# A minibinder against 8-oxo-dGTP diphosphatase

The starting design was an 88-residue minibinder modelled against 8-oxo-dGTP diphosphatase from Alphaproteobacteria.

Starting design: QNYYVMLSPGNPYYAAFMRFYDLLVKLQFDGENGELDDDEFEDIIEQAEDLYEEVMEDEDLSEALRENFAIMYRAAQYLRRQYRRRRQ

Target: MSGKVLLVVAAAIFNEDGDILLAQRPEGKSMAGLWEFPGGKLEAGERPEEALCRELKEELQISVDPAAIRPITFASFGYPDFHLLMPLYEVRDWQGELAGLEGQEIAWVKPAELGRYEAPPADIPLFDELALRY

Modelled complex:
Amino acid sequence: MSGKVLLVVAAAIFNEDGDILLAQRPEGKSMAGLWEFPGGKLEAGERPEEALCRELKEELQISVDPAAIRPITFASFGYPDFHLLMPLYEVRDWQGELAGLEGQEIAWVKPAELGRYEAPPADIPLFDELALRY
Amino acid sequence: QNYYVMLSPGNPYYAAFMRFYDLLVKLQFDGENGELDDDEFEDIIEQAEDLYEEVMEDEDLSEALRENFAIMYRAAQYLRRQYRRRRQ
Repeated sequence: MSGKVLLVVAAAIFNEDGDILLAQRPEGKSMAGLWEFPGGKLEAGERPEEALCRELKEELQISVDPAAIRPITFASFGYPDFHLLMPLYEVRDWQGELAGLEGQEIAWVKPAELGRYEAPPADIPLFDELALRY
Repeated sequence: QNYYVMLSPGNPYYAAFMRFYDLLVKLQFDGENGELDDDEFEDIIEQAEDLYEEVMEDEDLSEALRENFAIMYRAAQYLRRQYRRRRQ
């Protein structure tokens, strides 16, 4: 019996051209080399929007107003050992110069081309959805 | 047996999903940090139970959504067991 859940949050960050930011998981991490939406686990006392803003500052050097982010979808995905629960938010405005601070590569990807990037299992349906929607 | 769903904000069950998610966050993190006494923790569990019962009464709820609400409800019960174990 598994009741374990992983409570995470992620962002689809759009630039002015409408491209979406992907970050490549660095060497030494599980699923190294796969491309994913930036984000991470919630911490104590955080709402999802607060956690997202903290993660984006830590990972990408950008500041995002929590009031300016918008929900896109909520993904629920079963892995063998736990179940992932992940709200995905739209981010179109930020302050600071966006850069991969944790050794990850980044790429700006046209929505229609998301499917060309190898992704974790939970992100694949989200790539497909965003390719259709945007 | 992949119980995958995606819910947009326009979906009538999106708010229920987000509320359940918020309850799980409180149970997991506030419960682990000692921010909740026993009564407060059990009150959050009761809120999750009430939400679960409310959504499961909807005859139009899809099988995928039923399974996903059941997953979140089981997660709440798992966290309840972990909480009670720590208090023994």

Binder strand 1 paired edge to edge with a target strand, hydrogen bonding through its backbone to target Thr73, Phe74 and Ser76. Helix 1 lay across a hydrophobic face that included target Leu7, Leu42, Phe74 and Pro87. Helix 3 flanked it, meeting target Val5, Ser76, His83 and Leu85.

Nothing was measured in a lab: every structure and every effect was a computed prediction. Each design was compared with the parent sequence, the best one up to that point, and its swaps were dropped unless noted as kept.

## The strand edge and the Leu42 loop

The binder was altered by Tyr14Glu, and its predicted grip stayed about as it was. The helix 1 tyrosine had rested on target Phe74, whereas glutamate only grazed target Pro71. Backbone bonds to target Phe74 and Ser76 also disappeared, so the contacts did not explain the tolerance.

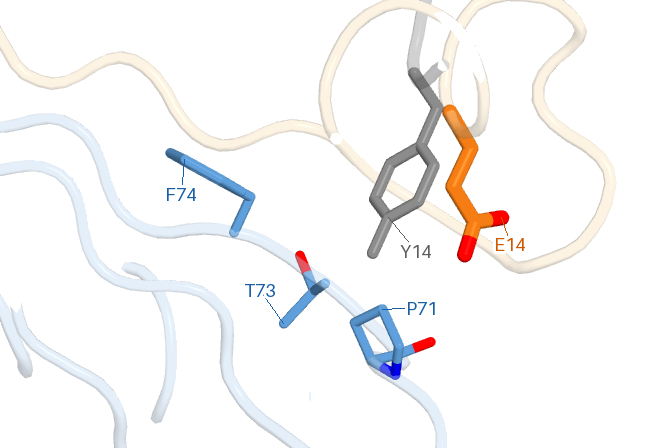
Tyr14Glu beside target Pro71, Thr73 and Phe74, with the old side chain gray, the new one orange and target residues blue. The close-ups each come from a single predicted structure, whose polar contacts are dashed; some don't hold up in repeat predictions, and the text doesn't count them.

Per the model, Asn68Tyr probably lowered affinity by a wide margin. The helix 3 asparagine had hydrogen bonded to target Ser76. Tyrosine bonded to the backbone of target Phe74 and Ser76, while binder Val5 lost its pairing with Ser76. The large ring may have intruded on the edge that strand 1 needed.

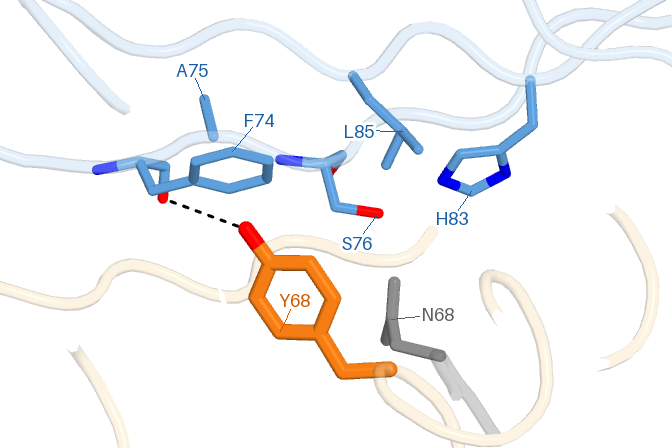
Asn68Tyr near target Phe74, Ser76, His83 and Leu85.

Against the parent sequence, Val5Ala, Ala75Val and Arg81Trp sharply lowered predicted affinity. The binder could no longer be placed reliably. Its Val5 had paired with target Ser76, its Ala75 had touched target Val5, and its Arg81 had lacked a steady partner. No single swap could be blamed.

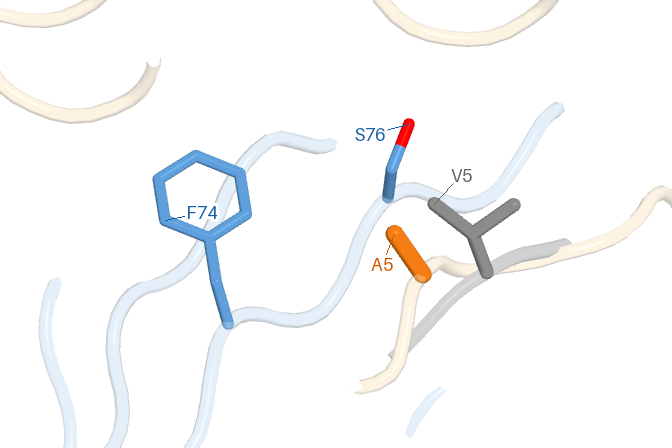
Val5Ala beside target Phe74 and Ser76.

The binder received Phe29Gln and Arg74Lys, which left its modelled grip much the same. Phenylalanine had leaned on the target loop from Leu42 to Ala44. Glutamine hydrogen bonded to the backbone of target Leu42, Glu43 and Gly45, and Lys74 met target Ser2 and Gly3. Polar bonds apparently could stand in for ring packing at this loop.

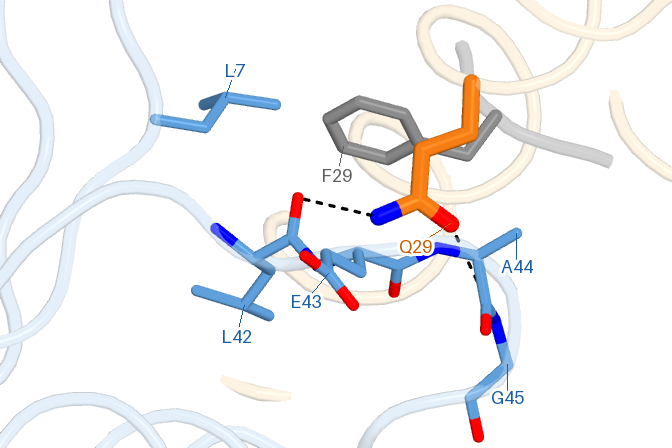
Phe29Gln against target Leu42, Glu43, Ala44 and Gly45.

According to the model, Ser8Ala probably did not alter affinity. This strand 1 serine had only brushed target Ile72, Thr73 and Arg133, and alanine still brushed the first two. The hydroxyl seemed to contribute little in this setting.

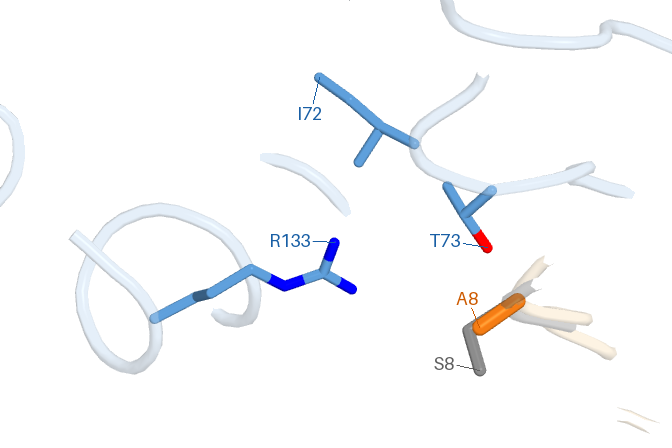
Ser8Ala near target Ile72, Thr73 and Arg133.

## Helix 1 and the hydrophobic face

With the parent sequence as the baseline, Tyr21Trp lowered computed affinity. Tyrosine had nestled among target Leu7, Leu42, Pro48, Phe74, Leu85 and Pro87 and bonded to the backbone of target Val8. Tryptophan kept the packing without the bond, but binder Leu24 and Val25 came off target Leu7, and binder Tyr14 off Phe74. The larger ring may have propped the helix away.

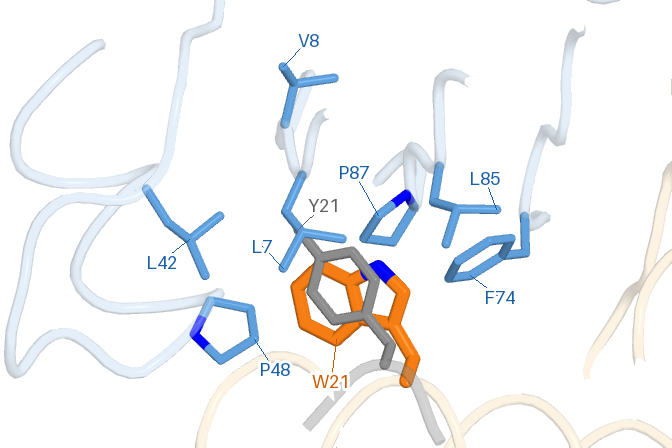
Tyr21Trp among target Leu7, Val8, Leu42, Pro48, Phe74, Leu85 and Pro87.

The binder was altered by Leu7Phe, Tyr21Arg and Ile71Glu. Its predicted grip was greatly loosened, and no dependable binding arrangement emerged. Binder Leu7 had belonged to the strand pairing, and Ile71 had lain against target His83. Burying a charge in the hydrophobic pocket around position 21 was a plausible cause, though it was not tested alone.

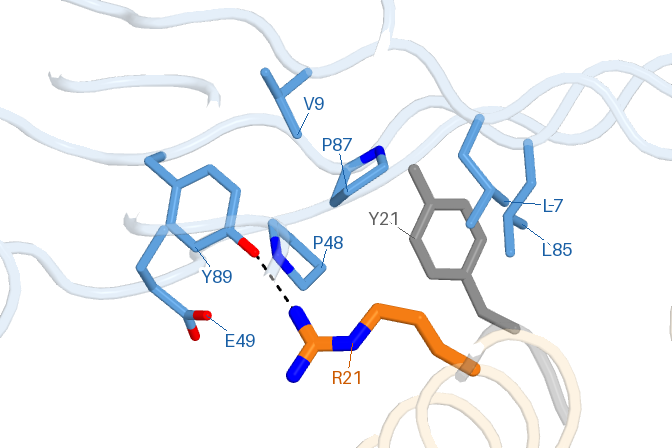
Tyr21Arg with target Leu7, Pro48, Glu49, Leu85, Pro87 and Tyr89.

Per the model, Val25Tyr probably left affinity unchanged. Tyrosine kept valine's contacts with target Leu7 and Leu42 and added bonds to the backbone of target Glu43, Gly45 and Glu46. Binder Leu24 and Phe29 each lost some packing, which may have cancelled the gain.

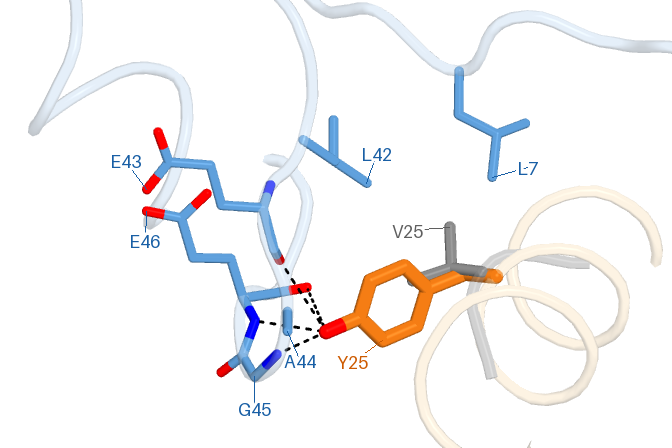
Val25Tyr beside target Leu7 and the loop from Leu42 to Glu46.

Relative to the parent sequence, Leu24Ala kept predicted affinity at baseline. Alanine still reached target Leu7, suggesting that a long side chain was unnecessary. Elsewhere, binder Tyr3 gained a backbone bond with target Gly78, and binder Met72 left target Leu85.

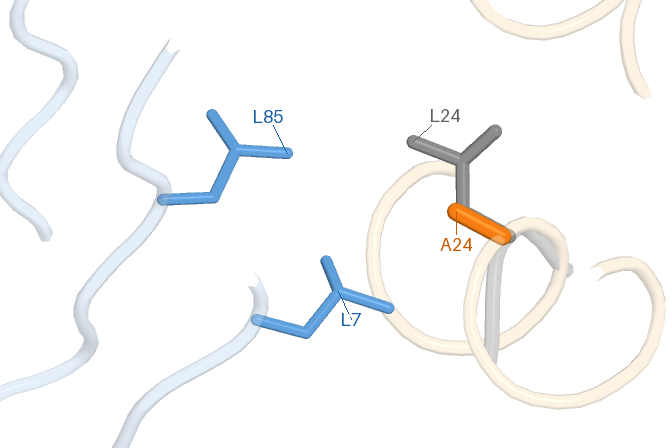
Leu24Ala near target Leu7 and Leu85.

## The ends of strand 1 and the flanking helices

The binder took the swap Tyr3Asn, and its modelled grip tightened. Just ahead of strand 1, tyrosine had only skimmed target Ser76 and His83. Asn3 paired its backbone with target Gly78, and binder Phe29 gained contact with target Leu7. A smaller residue may have let the pairing extend, although the same bond had appeared with Leu24Ala without benefit. Tyr3Asn was kept in the parent sequence.

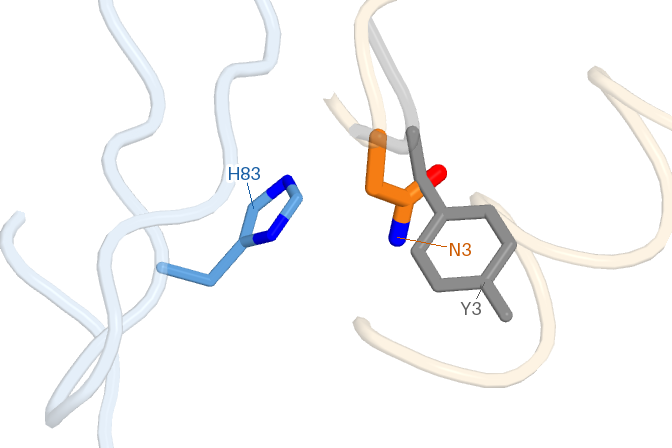
Tyr3Asn near target His83.

In the model, Met18Phe, Asn33Thr and Arg74Ser probably made no real difference to affinity. Phe18 spread beyond methionine's contact with target Phe74 to Pro71 and Pro87. Thr33 drew back from target Ala44, and position 74 stayed peripheral. Lost backbone bonds to target Ser76 and Gly78 may have offset the broader packing.

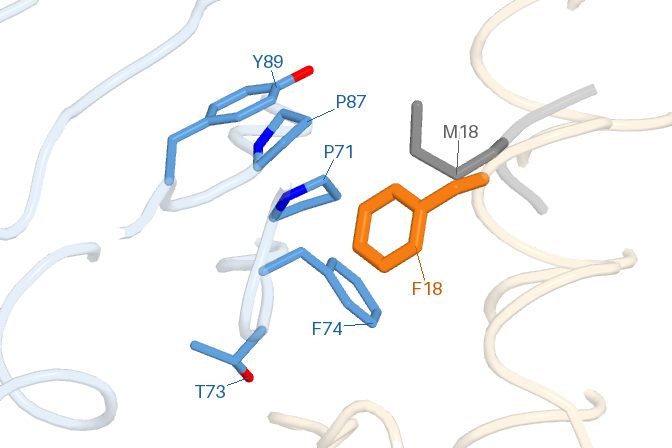
Met18Phe among target Pro71, Phe74, Pro87 and Tyr89.

Compared with the parent sequence, Leu7Phe, Asn33Met and Ala75Leu lowered expected affinity steeply. All three positions kept their partners, and Phe7 added contact with target Phe74. However, binder Pro9, Tyr14 and Leu24 lost their hold on target Pro71, Phe74 and Leu7, respectively. The combined bulk may have displaced these neighbours.

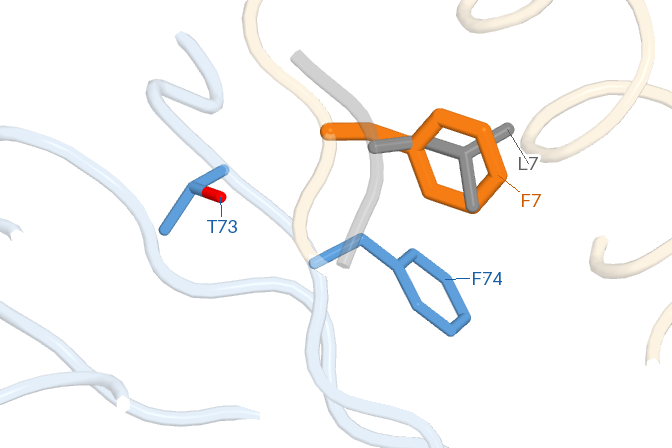
Leu7Phe beside target Thr73 and Phe74.

The binder was altered by Pro9Ala, Asn68Thr and Arg74Glu, which loosened its predicted grip. Ala9 retained target Pro71 but lost proline's contact with Ile72. Thr68 still bonded to target Ser76, and Glu74 hardly reached target Gly3. Binder Met6 also left target Leu126. Thinner packing might have mattered, but the responsible swap was unclear.

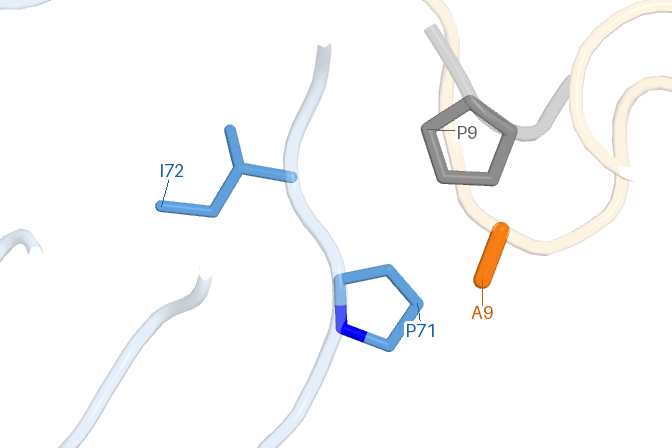
Pro9Ala beside target Pro71 and Ile72.

Per the model, Tyr14Phe, Phe29Met and Asn68Ser probably did not alter affinity. The ring at 14 shifted from target Phe74 to Pro71 and Thr73. Met29 lost target Leu7 but stayed on the loop, adding a backbone bond with target Gly45. Ser68 preserved the bond to target Ser76, so another small polar residue appeared acceptable there.

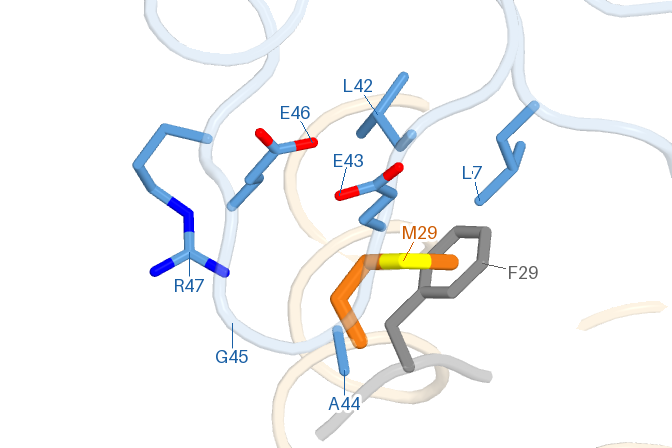
Phe29Met with target Leu7 and the stretch from Leu42 to Arg47.

## Strand 1 and helix 1 side by side

With the parent sequence as the baseline, Tyr4Trp, Leu7Gln and Ile71Gln lowered predicted affinity. Tyr4 had lain on target Phe77 and Pro125, whereas tryptophan met Arg133 instead. Gln7 lost leucine's backbone bonds to target Thr73 and Phe74, and binder Asn3 let go of target Gly78. Gln71 still touched target His83, so disturbed strand pairing seemed the likelier cause.

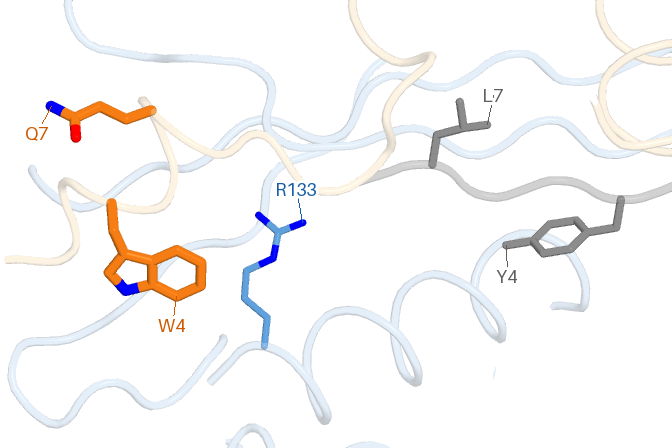
Tyr4Trp and Leu7Gln with target Arg133, the old binder overlaid on the new pose.

The binder received Pro9Val and Phe29Ile, and its computed grip tightened. Val9 stayed on target Pro71 and formed a backbone bond with target Ile72, plausibly because valine has the amide hydrogen that proline lacks. Ile29 held the target's Leu42 loop but not its Leu7, and binder Gln28 gained a bond to the backbone of target Val5. Both swaps were kept, with their separate contributions unknown.

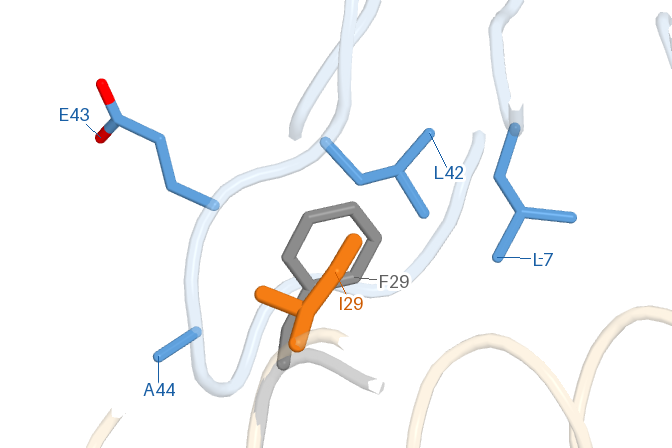
Phe29Ile near target Leu7, Leu42, Glu43 and Ala44.

According to the model, Tyr4Lys, Phe17Leu and Arg74Lys probably left affinity where it was. Lys4 kept target Phe77 but lost Pro125, and Leu17 kept target Phe74 but lost Ser76. Lys74 remained at the fringe. Aliphatic carbons may have covered enough of what the rings had covered.

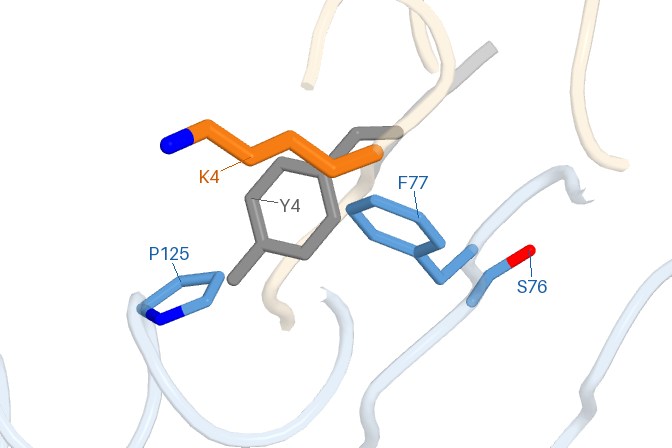
Tyr4Lys near target Ser76, Phe77 and Pro125.

Against the parent sequence, Leu7Val, Tyr21Phe and Ala75Gln raised predicted affinity. Val7 preserved the backbone pairing, and valine's preference for strands may have helped. Phe21 filled tyrosine's pocket without bonding to target Val8, suggesting that fit mattered more than the hydroxyl. Gln75 stayed on target Val5. Binder Ser8 gained a bond to target Thr73, and Ile29 reached target Leu7. All three swaps were kept, and none could be credited alone.

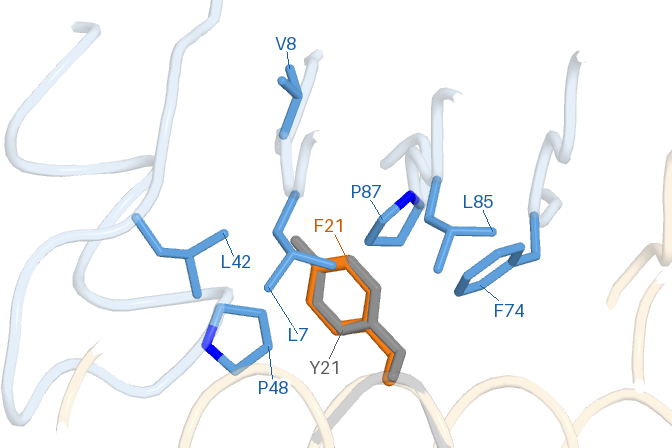
Tyr21Phe among target Leu7, Val8, Leu42, Pro48, Phe74, Leu85 and Pro87.

The binder was altered by Tyr14Phe, Ala16Pro and Gln75Ala, and its modelled grip stayed about the same. Phe14 kept tyrosine's contacts with target Pro71, Thr73 and Phe74 and added Ile72. Position 16 had no lasting target contact before or after. Ala75 still met target Val5, hinting that glutamine was not essential.

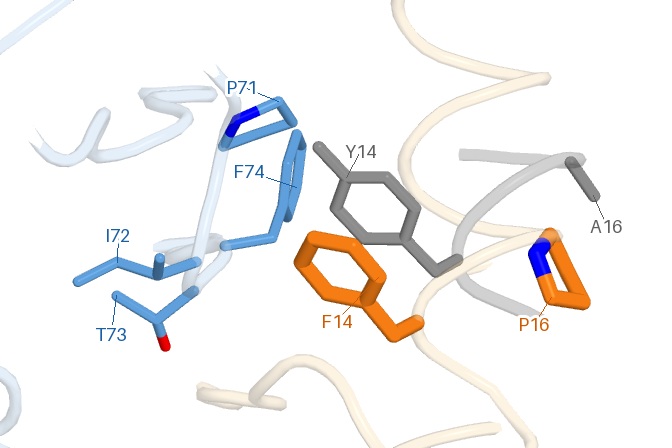
Tyr14Phe and Ala16Pro with target Pro71, Ile72, Thr73 and Phe74.

## The whole interface

The best design carried Tyr3Asn, Leu7Val, Pro9Val, Tyr21Phe, Phe29Ile and Ala75Gln. It was predicted to bind far better than the starting design, and its interface was modelled with confidence.

Best design: QNNYVMVSVGNPYYAAFMRFFDLLVKLQIDGENGELDDDEFEDIIEQAEDLYEEVMEDEDLSEALRENFAIMYRQAQYLRRQYRRRRQ

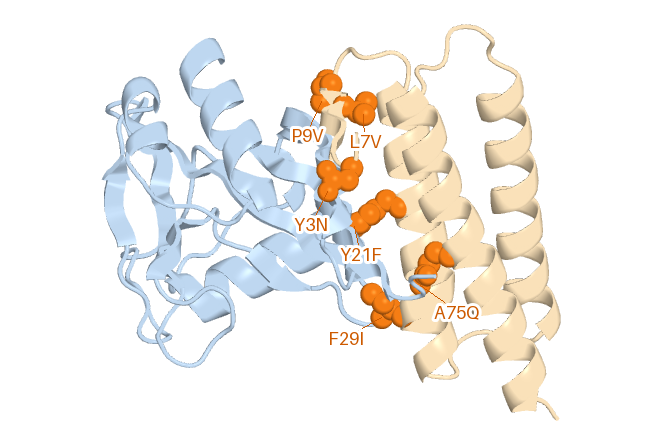
The whole final complex, with the target pale blue, the binder pale orange and side chains that differ from the start as orange spheres.

The predictions favored long backbone pairing, with binder positions 3, 5, 7 and 9 bonded to target Gly78, Ser76, Phe74 and Ile72. Asparagine at 3 was the only swap to help by itself, while valines at 7 and 9 came within successful combinations. Alongside, binder Tyr4 and Met6 covered target Phe77 and the helix around Pro125.

On the hydrophobic face, they favored a single aromatic ring at binder position 21, supported by nonpolar contacts from 17, 18, 24 and 25. Isoleucine at 29 featured in the best design, though glutamine and methionine were tolerated. Position 68 appeared to suit a small hydrogen-bonding residue, asparagine or serine, facing target Ser76. Binder positions 8, 14, 24 and 25 each accepted a lone swap with little change.

The clearest things to avoid were tryptophan at 21 and tyrosine at 68, each of which lowered predicted affinity alone. Arginine at 21, phenylalanine or glutamine at 7, and valine or leucine at 75 appeared only in losing combinations, so they remained suspects. Extra contacts tended to bring no predicted gain when strand pairing or neighbouring packing was lost in exchange.